The target is a PIN domain-containing protein from Corynebacterium.

Target sequence: MRVYFIDTSVLDNLLEIPKKSQDREQVKNDFSKRQSENSRFILPITAVIETGNHIAQLSDGQVRRAIAEKFSQMLELTAQRQAPWILHDFQWNKEFITELISQHRAGQTMVELMMQQVGGGDLCILTERELYRRATGITAEVWTYDTMLASST

Starting minibinder: SLIELIEYLAERLPPKEFYKTAKKIRKAAGYPKISKAHANIFLIPKNSPNYFEKFLDKFFDEKKR

Backbone model:
Amino acid sequence: MRVYFIDTSVLDNLLEIPKKSQDREQVKNDFSKRQSENSRFILPITAVIETGNHIAQLSDGQVRRAIAEKFSQMLELTAQRQAPWILHDFQWNKEFITELISQHRAGQTMVELMMQQVGGGDLCILTERELYRRATGITAEVWTYDTMLASST
Amino acid sequence: SLIELIEYLAERLPPKEFYKTAKKIRKAAGYPKISKAHANIFLIPKNSPNYFEKFLDKFFDEKKR
Repeated sequence: MRVYFIDTSVLDNLLEIPKKSQDREQVKNDFSKRQSENSRFILPITAVIETGNHIAQLSDGQVRRAIAEKFSQMLELTAQRQAPWILHDFQWNKEFITELISQHRAGQTMVELMMQQVGGGDLCILTERELYRRATGITAEVWTYDTMLASST
Repeated sequence: SLIELIEYLAERLPPKEFYKTAKKIRKAAGYPKISKAHANIFLIPKNSPNYFEKFLDKFFDEKKR
């Protein structure tokens, strides 16, 4: 069994967010492939926050409303456990913050990675994945179409 | 492997028996105590090849119009 933390790029594609959904067919194919490979999917809160920001920044009010309604319905299905992913009951606590600010892959700190322009959302997903892997022993990956975040996993 | 053993048990045991047994096995292997959130990922119905497509069809109306 393998677990994927889905990032904002996955949601942007599924929701057909303008200029952020060119990989939608690839996202659908990758879901089907990974499901056939005994995979599980987790929706992290940072993907929800960043996707919500993208929707709110849409200039066309009719498009913004339509996508916002779809996003709201998707989150409702997620809460009812009727989506292809689950929520992770991670703790927003001292352990999470300590891990976030300290060692990441290759021993780099949060500060060093931010100097390389790694975003806070990306750092939170990487931190959640590592804490999940330690707590569970399950192979855990970050699912992204961002080349920099993919190479950081 | 340990994860494959836990997956095997999740498919065959009732949830309460699964939690108790997985807790013992993980403790013996030196892993942290299993949480309900961790145990739940094993207890989700296995992904079928079409589960995601069915979600898309129902939710995004991917059917031809």

All structures here are computed, and every effect on binding is inferred from those models rather than measured.

The first mutant changes the binder's F to M at position 52, E to V at 53 and L to D at 56. F52 rests against target L14, K28, F31 and P84, E53 grazes target S32, and L56 contacts target K28. Predicted affinity falls, and the starting design stays as the template. No reliable binding pose emerges, so the cause is unclear.

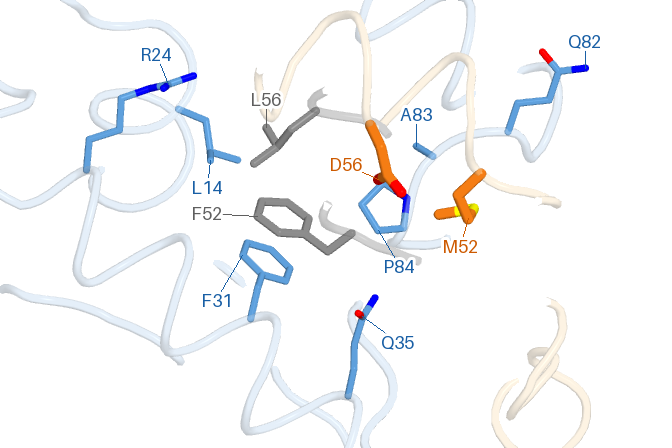
F to M at 52 and L to D at 56, overlaid on the earlier pose near target L14, F31 and P84, with old side chains gray, new ones orange and target residues blue. Only one of the repeated predictions is pictured each time, with dashes for its possible hydrogen bonds; only those that persist from model to model count as bonds in the text.

Next comes R to Y at position 26, in the binder's second helix, where the arginine hydrogen-bonds to the backbone of target A135 and T136. Predicted affinity rises sharply, and this becomes the template. Y26 keeps the T136 bond and packing, while binder I3 and I34 gain contacts with target I138 and T136. A rigid ring probably suits this uncharged patch better than a flexible, charged chain.

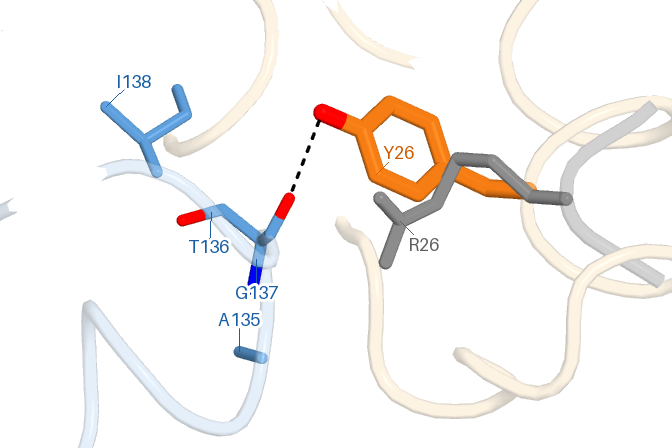
R to Y at 26, beside target A135, T136, G137 and I138.

Another mutant pairs Y back to R at position 26 with H to E at 38. Both old residues touch target T136, and H38 also meets target Y132 and A135. The pair is expected to hurt badly and is dropped. The model finds no dependable pose. Losing the tyrosine could explain this, so the glutamate's share is unknown.

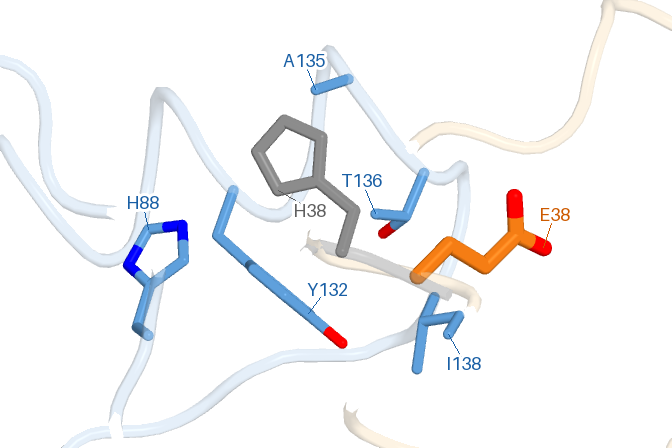
H to E at 38, near target H88, Y132 and T136.

F to E at position 52 replaces a loop residue lying against target K28, F31 and P84. Predicted affinity holds steady, so the template stands. E52 makes no lasting contact, but binder F55 picks up target M74 and W85, and binder L56 picks up target F31. These neighbors seem able to cover for the missing ring.

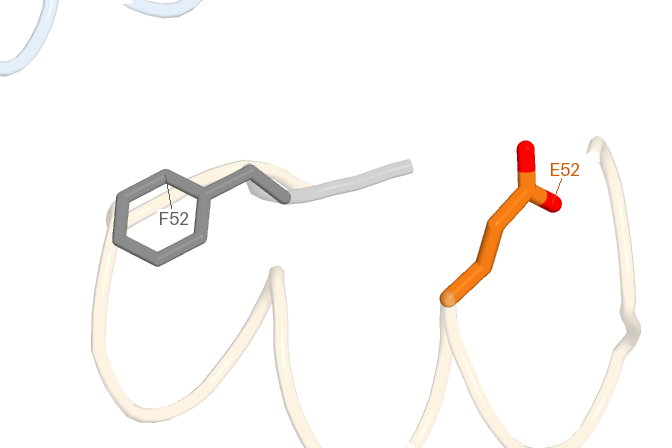
F to E at 52, with the old binder overlaid on the new pose.

Y to M at position 31, H to Q at 38 and L to Y at 56 arrive together. Y31 touches target T136 and G137, H38 touches target Y132, A135 and T136, and L56 meets target K28. With predicted affinity little changed, none is kept. M31 and Q38 make less contact, while Y56 hydrogen-bonds to target Q35 and reaches target P84, so gains may offset losses.

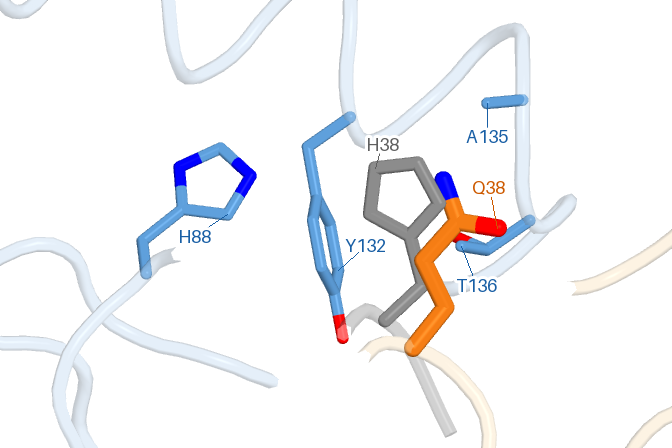
H to Q at 38, near target Y132, A135 and T136.

F to L at position 60, in the binder's fourth helix, shrinks a side chain that contacts target L15 and K70. This is expected to hurt and is set aside. L60 reaches only target L14, and binder E62 loses its salt bridge to target R24. The larger ring probably fills this hydrophobic patch better.

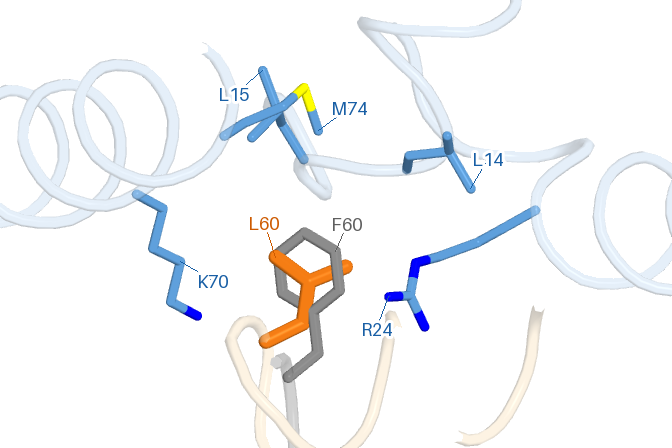
F to L at 60, among target L14, L15 and K70.

The next mutant carries N to V at position 40, I to T at 41 and F to T at 52. N40 grazes target R81 and I86, I41 nestles against target R40, I42 and I86, and F52 covers target F31 and P84. Predicted affinity drops steeply, and the template stays. V40 only brushes target R81. T41 and T52 hydrogen-bond to target Y132 and Q35 but give up packing. Since position 52 tolerated glutamate, lost hydrophobic contact at 41 is a plausible, though unisolated, cause.

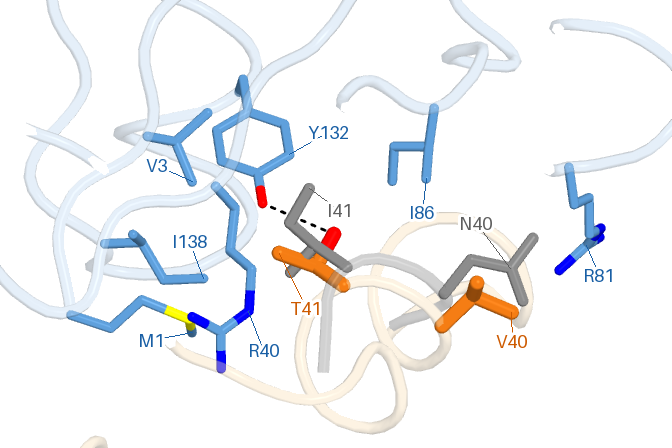
I to T at 41 and N to V at 40, near target R40, R81, I86 and Y132.

Now come I to L at position 34, N to D at 40 and F to H at 52, replacing residues that touch target T136, R81 and F31, respectively. No real change in affinity is predicted, and the template is retained. D40 forms a salt bridge with target R81 and H52 bonds to target Q35, perhaps balancing L34's looser contact and the lost F31 packing.

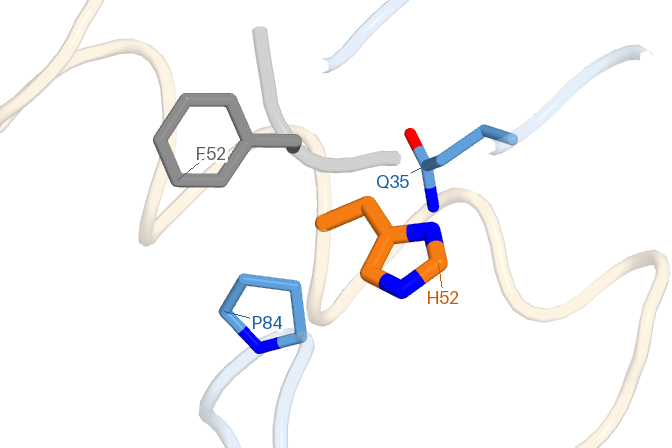
F to H at 52 near target Q35 and P84, with the old binder overlaid on the new pose.

I to K at position 41 is tried with F to V at 52 and E to L at 53. I41 sits against target R40, I42 and I86, F52 against target F31 and P84, and E53 hydrogen-bonds to target S32. The set is expected to hurt severely and is discarded. There is no trustworthy pose to inspect, but lysine would put a positive charge beside an arginine and two isoleucines, a likely mismatch.

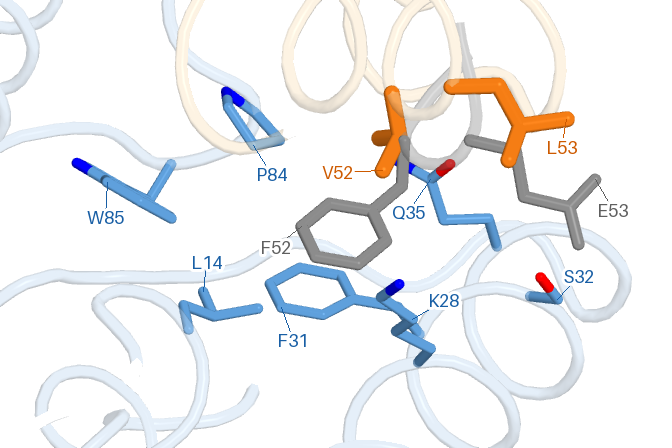
F to V at 52 and E to L at 53, near target F31, S32 and P84.

A to S at position 37 comes with P to S at 49. A37 touches target D89, and the backbone of P49 bonds to target Q35. Predicted affinity rises, giving a new template. S37 adds a hydrogen bond to the D89 backbone, S49 only skims Q35, and binder F55 gains target M74 and W85. Either the added hydroxyl at 37 or a loop freed of its proline could be responsible.

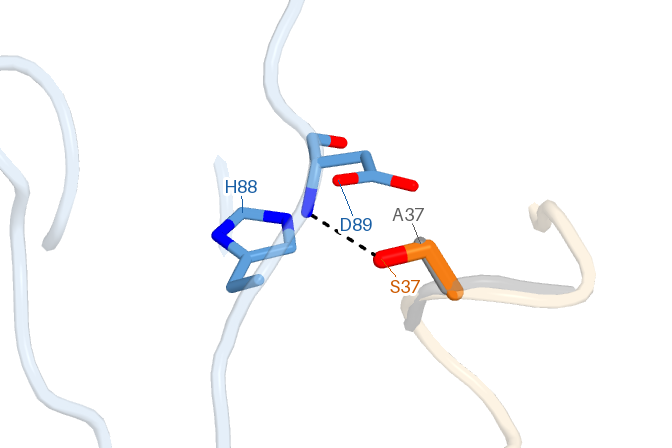
A to S at 37, beside target H88 and D89.

The following mutant has F to S at position 52 and L to F at 56. F52 now contacts target F31, Q35 and P84, whereas L56 has no stable partner. Predicted affinity stays level, and neither is adopted. S52 bonds to target Q35 and F56 settles against target L14, F31 and P84, apparently taking over the old ring's job.

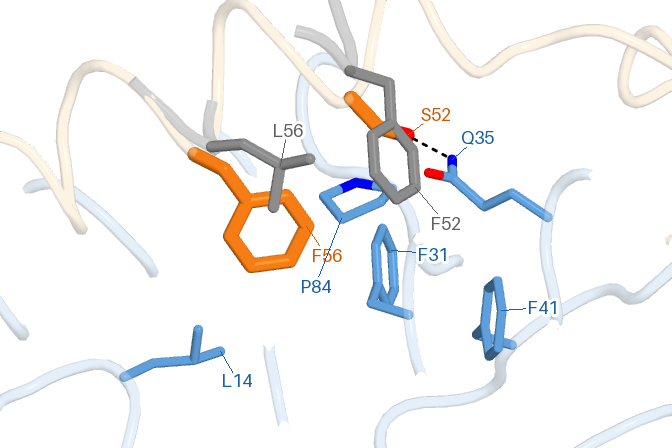
F to S at 52 and L to F at 56, near target L14, F31, Q35 and P84.

K to P at position 33 and H to T at 38 replace a lysine salt-bridged to target E95 and a histidine touching target H88, Y132 and T136. The expected effect is neutral, leaving the template in place. P33 has no steady partner and T38 keeps only T136, but binder Y31 and P32 gain target A135, which may compensate.

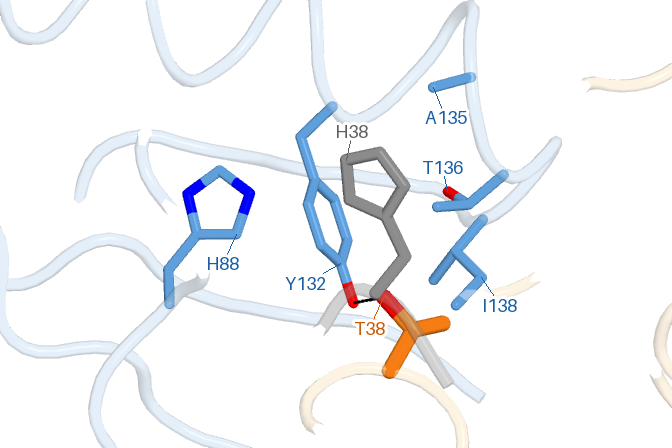
H to T at 38, near target H88, Y132 and T136.

E to M at position 62 alters a loop residue that now has no consistent target contact. Predicted affinity barely moves, so E62 stays. Methionine lies against target K28, a contact that seems to add little alone.

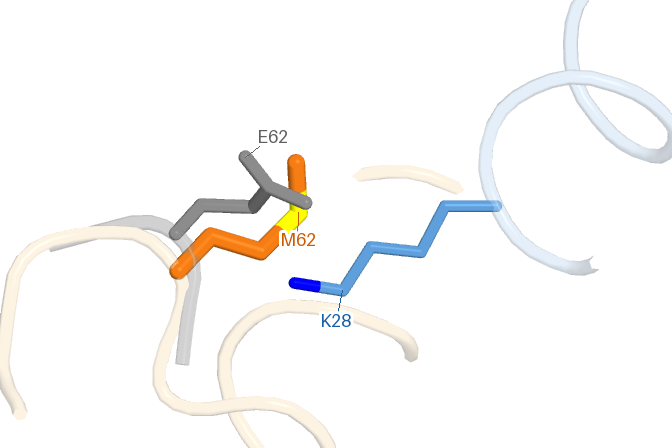
E to M at 62, beside target K28.

S to G at position 48 is then combined with F to S at 52 and E to M at 62. S48 grazes target Q35, F52 rests on target F31, Q35 and P84, and E62 is unengaged. The combination is expected to help and becomes the template. G48 still just grazes Q35, and M62 meets target K28. S52 now hydrogen-bonds to target Q82, while binder Y51 takes up target F31, Q35 and A83. Glycine's flexibility may let the loop resettle, though that substitution is never tested alone.

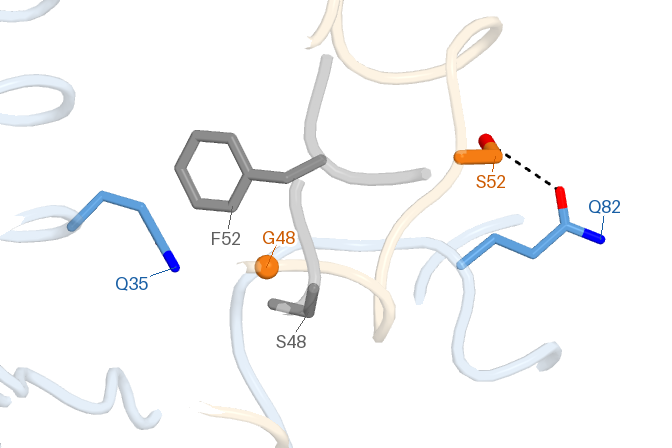
F to S at 52 and S to G at 48 near target Q35 and Q82, with the old binder overlaid on the new pose.

E to D at position 7 accompanies L to F at 56. E7 touches target M1 and hydrogen-bonds to target N38, and L56 contacts target F31. Predicted affinity declines, so both are dropped. D7 scarcely reaches either partner, F56 keeps F31, and binder S52 loses a bond to target Q82. Aspartate may be too short, although F56 could share the blame.

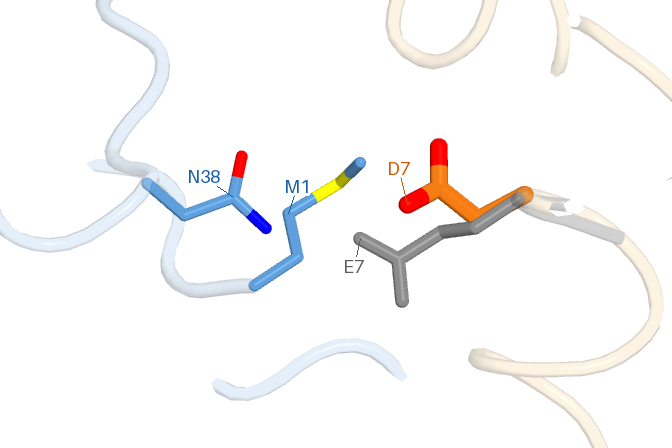
E to D at 7, near target M1 and N38.

Another mutant brings I to V at position 3, H to T at 38 and N to E at 40. I3 touches target G137 and I138, H38 touches target Y132 and T136, and N40 has no regular partner. Predicted affinity climbs, and all three are kept. V3 retains its contacts, T38 holds T136, and E40 forms a salt bridge with target R81 while leaning on target I86. That bridge may contribute, but aspartate made it earlier without a net gain, and no substitution is isolated here.

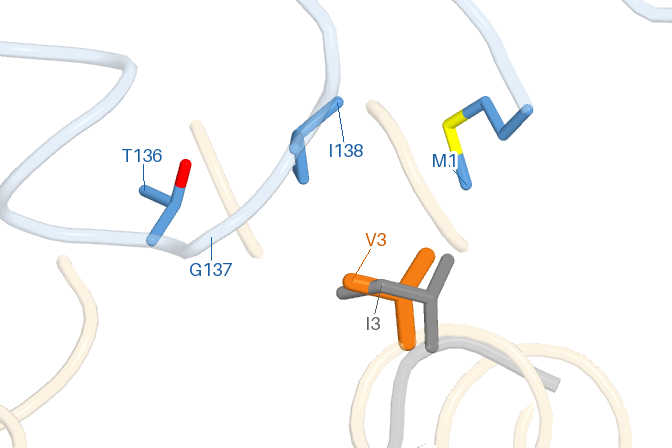
I to V at 3, near target G137 and I138.

This design is the best of the run, with a confidently modelled interface and predicted binding far stronger than at the start.

Final minibinder: SLVELIEYLAERLPPKEFYKTAKKIYKAAGYPKISKSTAEIFLIPKNGSNYSEKFLDKFFDMKKR

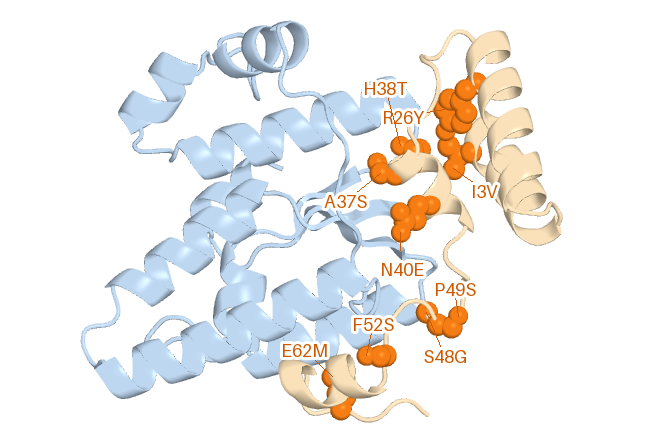
The final complex, with the target pale blue, the binder pale orange and side chains that differ from the start as orange spheres.

The predictions favor tyrosine at binder position 26 against target T136, the clearest single gain. They also favor a hydrophobic I41 against target I42 and I86, and aromatic rings at binder positions 51, 55, 59 and 60 over the surface formed by target L14, L15, F31, M74 and P84. With less certainty, they favor serine at 37 for target D89, glutamate at 40 for target R81, and serine at 52 for target Q82, alongside glycine at 48. Binder position 38 tolerates glutamine or threonine in the combinations tried.

The predictions argue against restoring arginine at 26 or shrinking F60 to leucine. On the weaker evidence of combined substitutions, they also discourage polar or charged residues at 41 and shortening E7.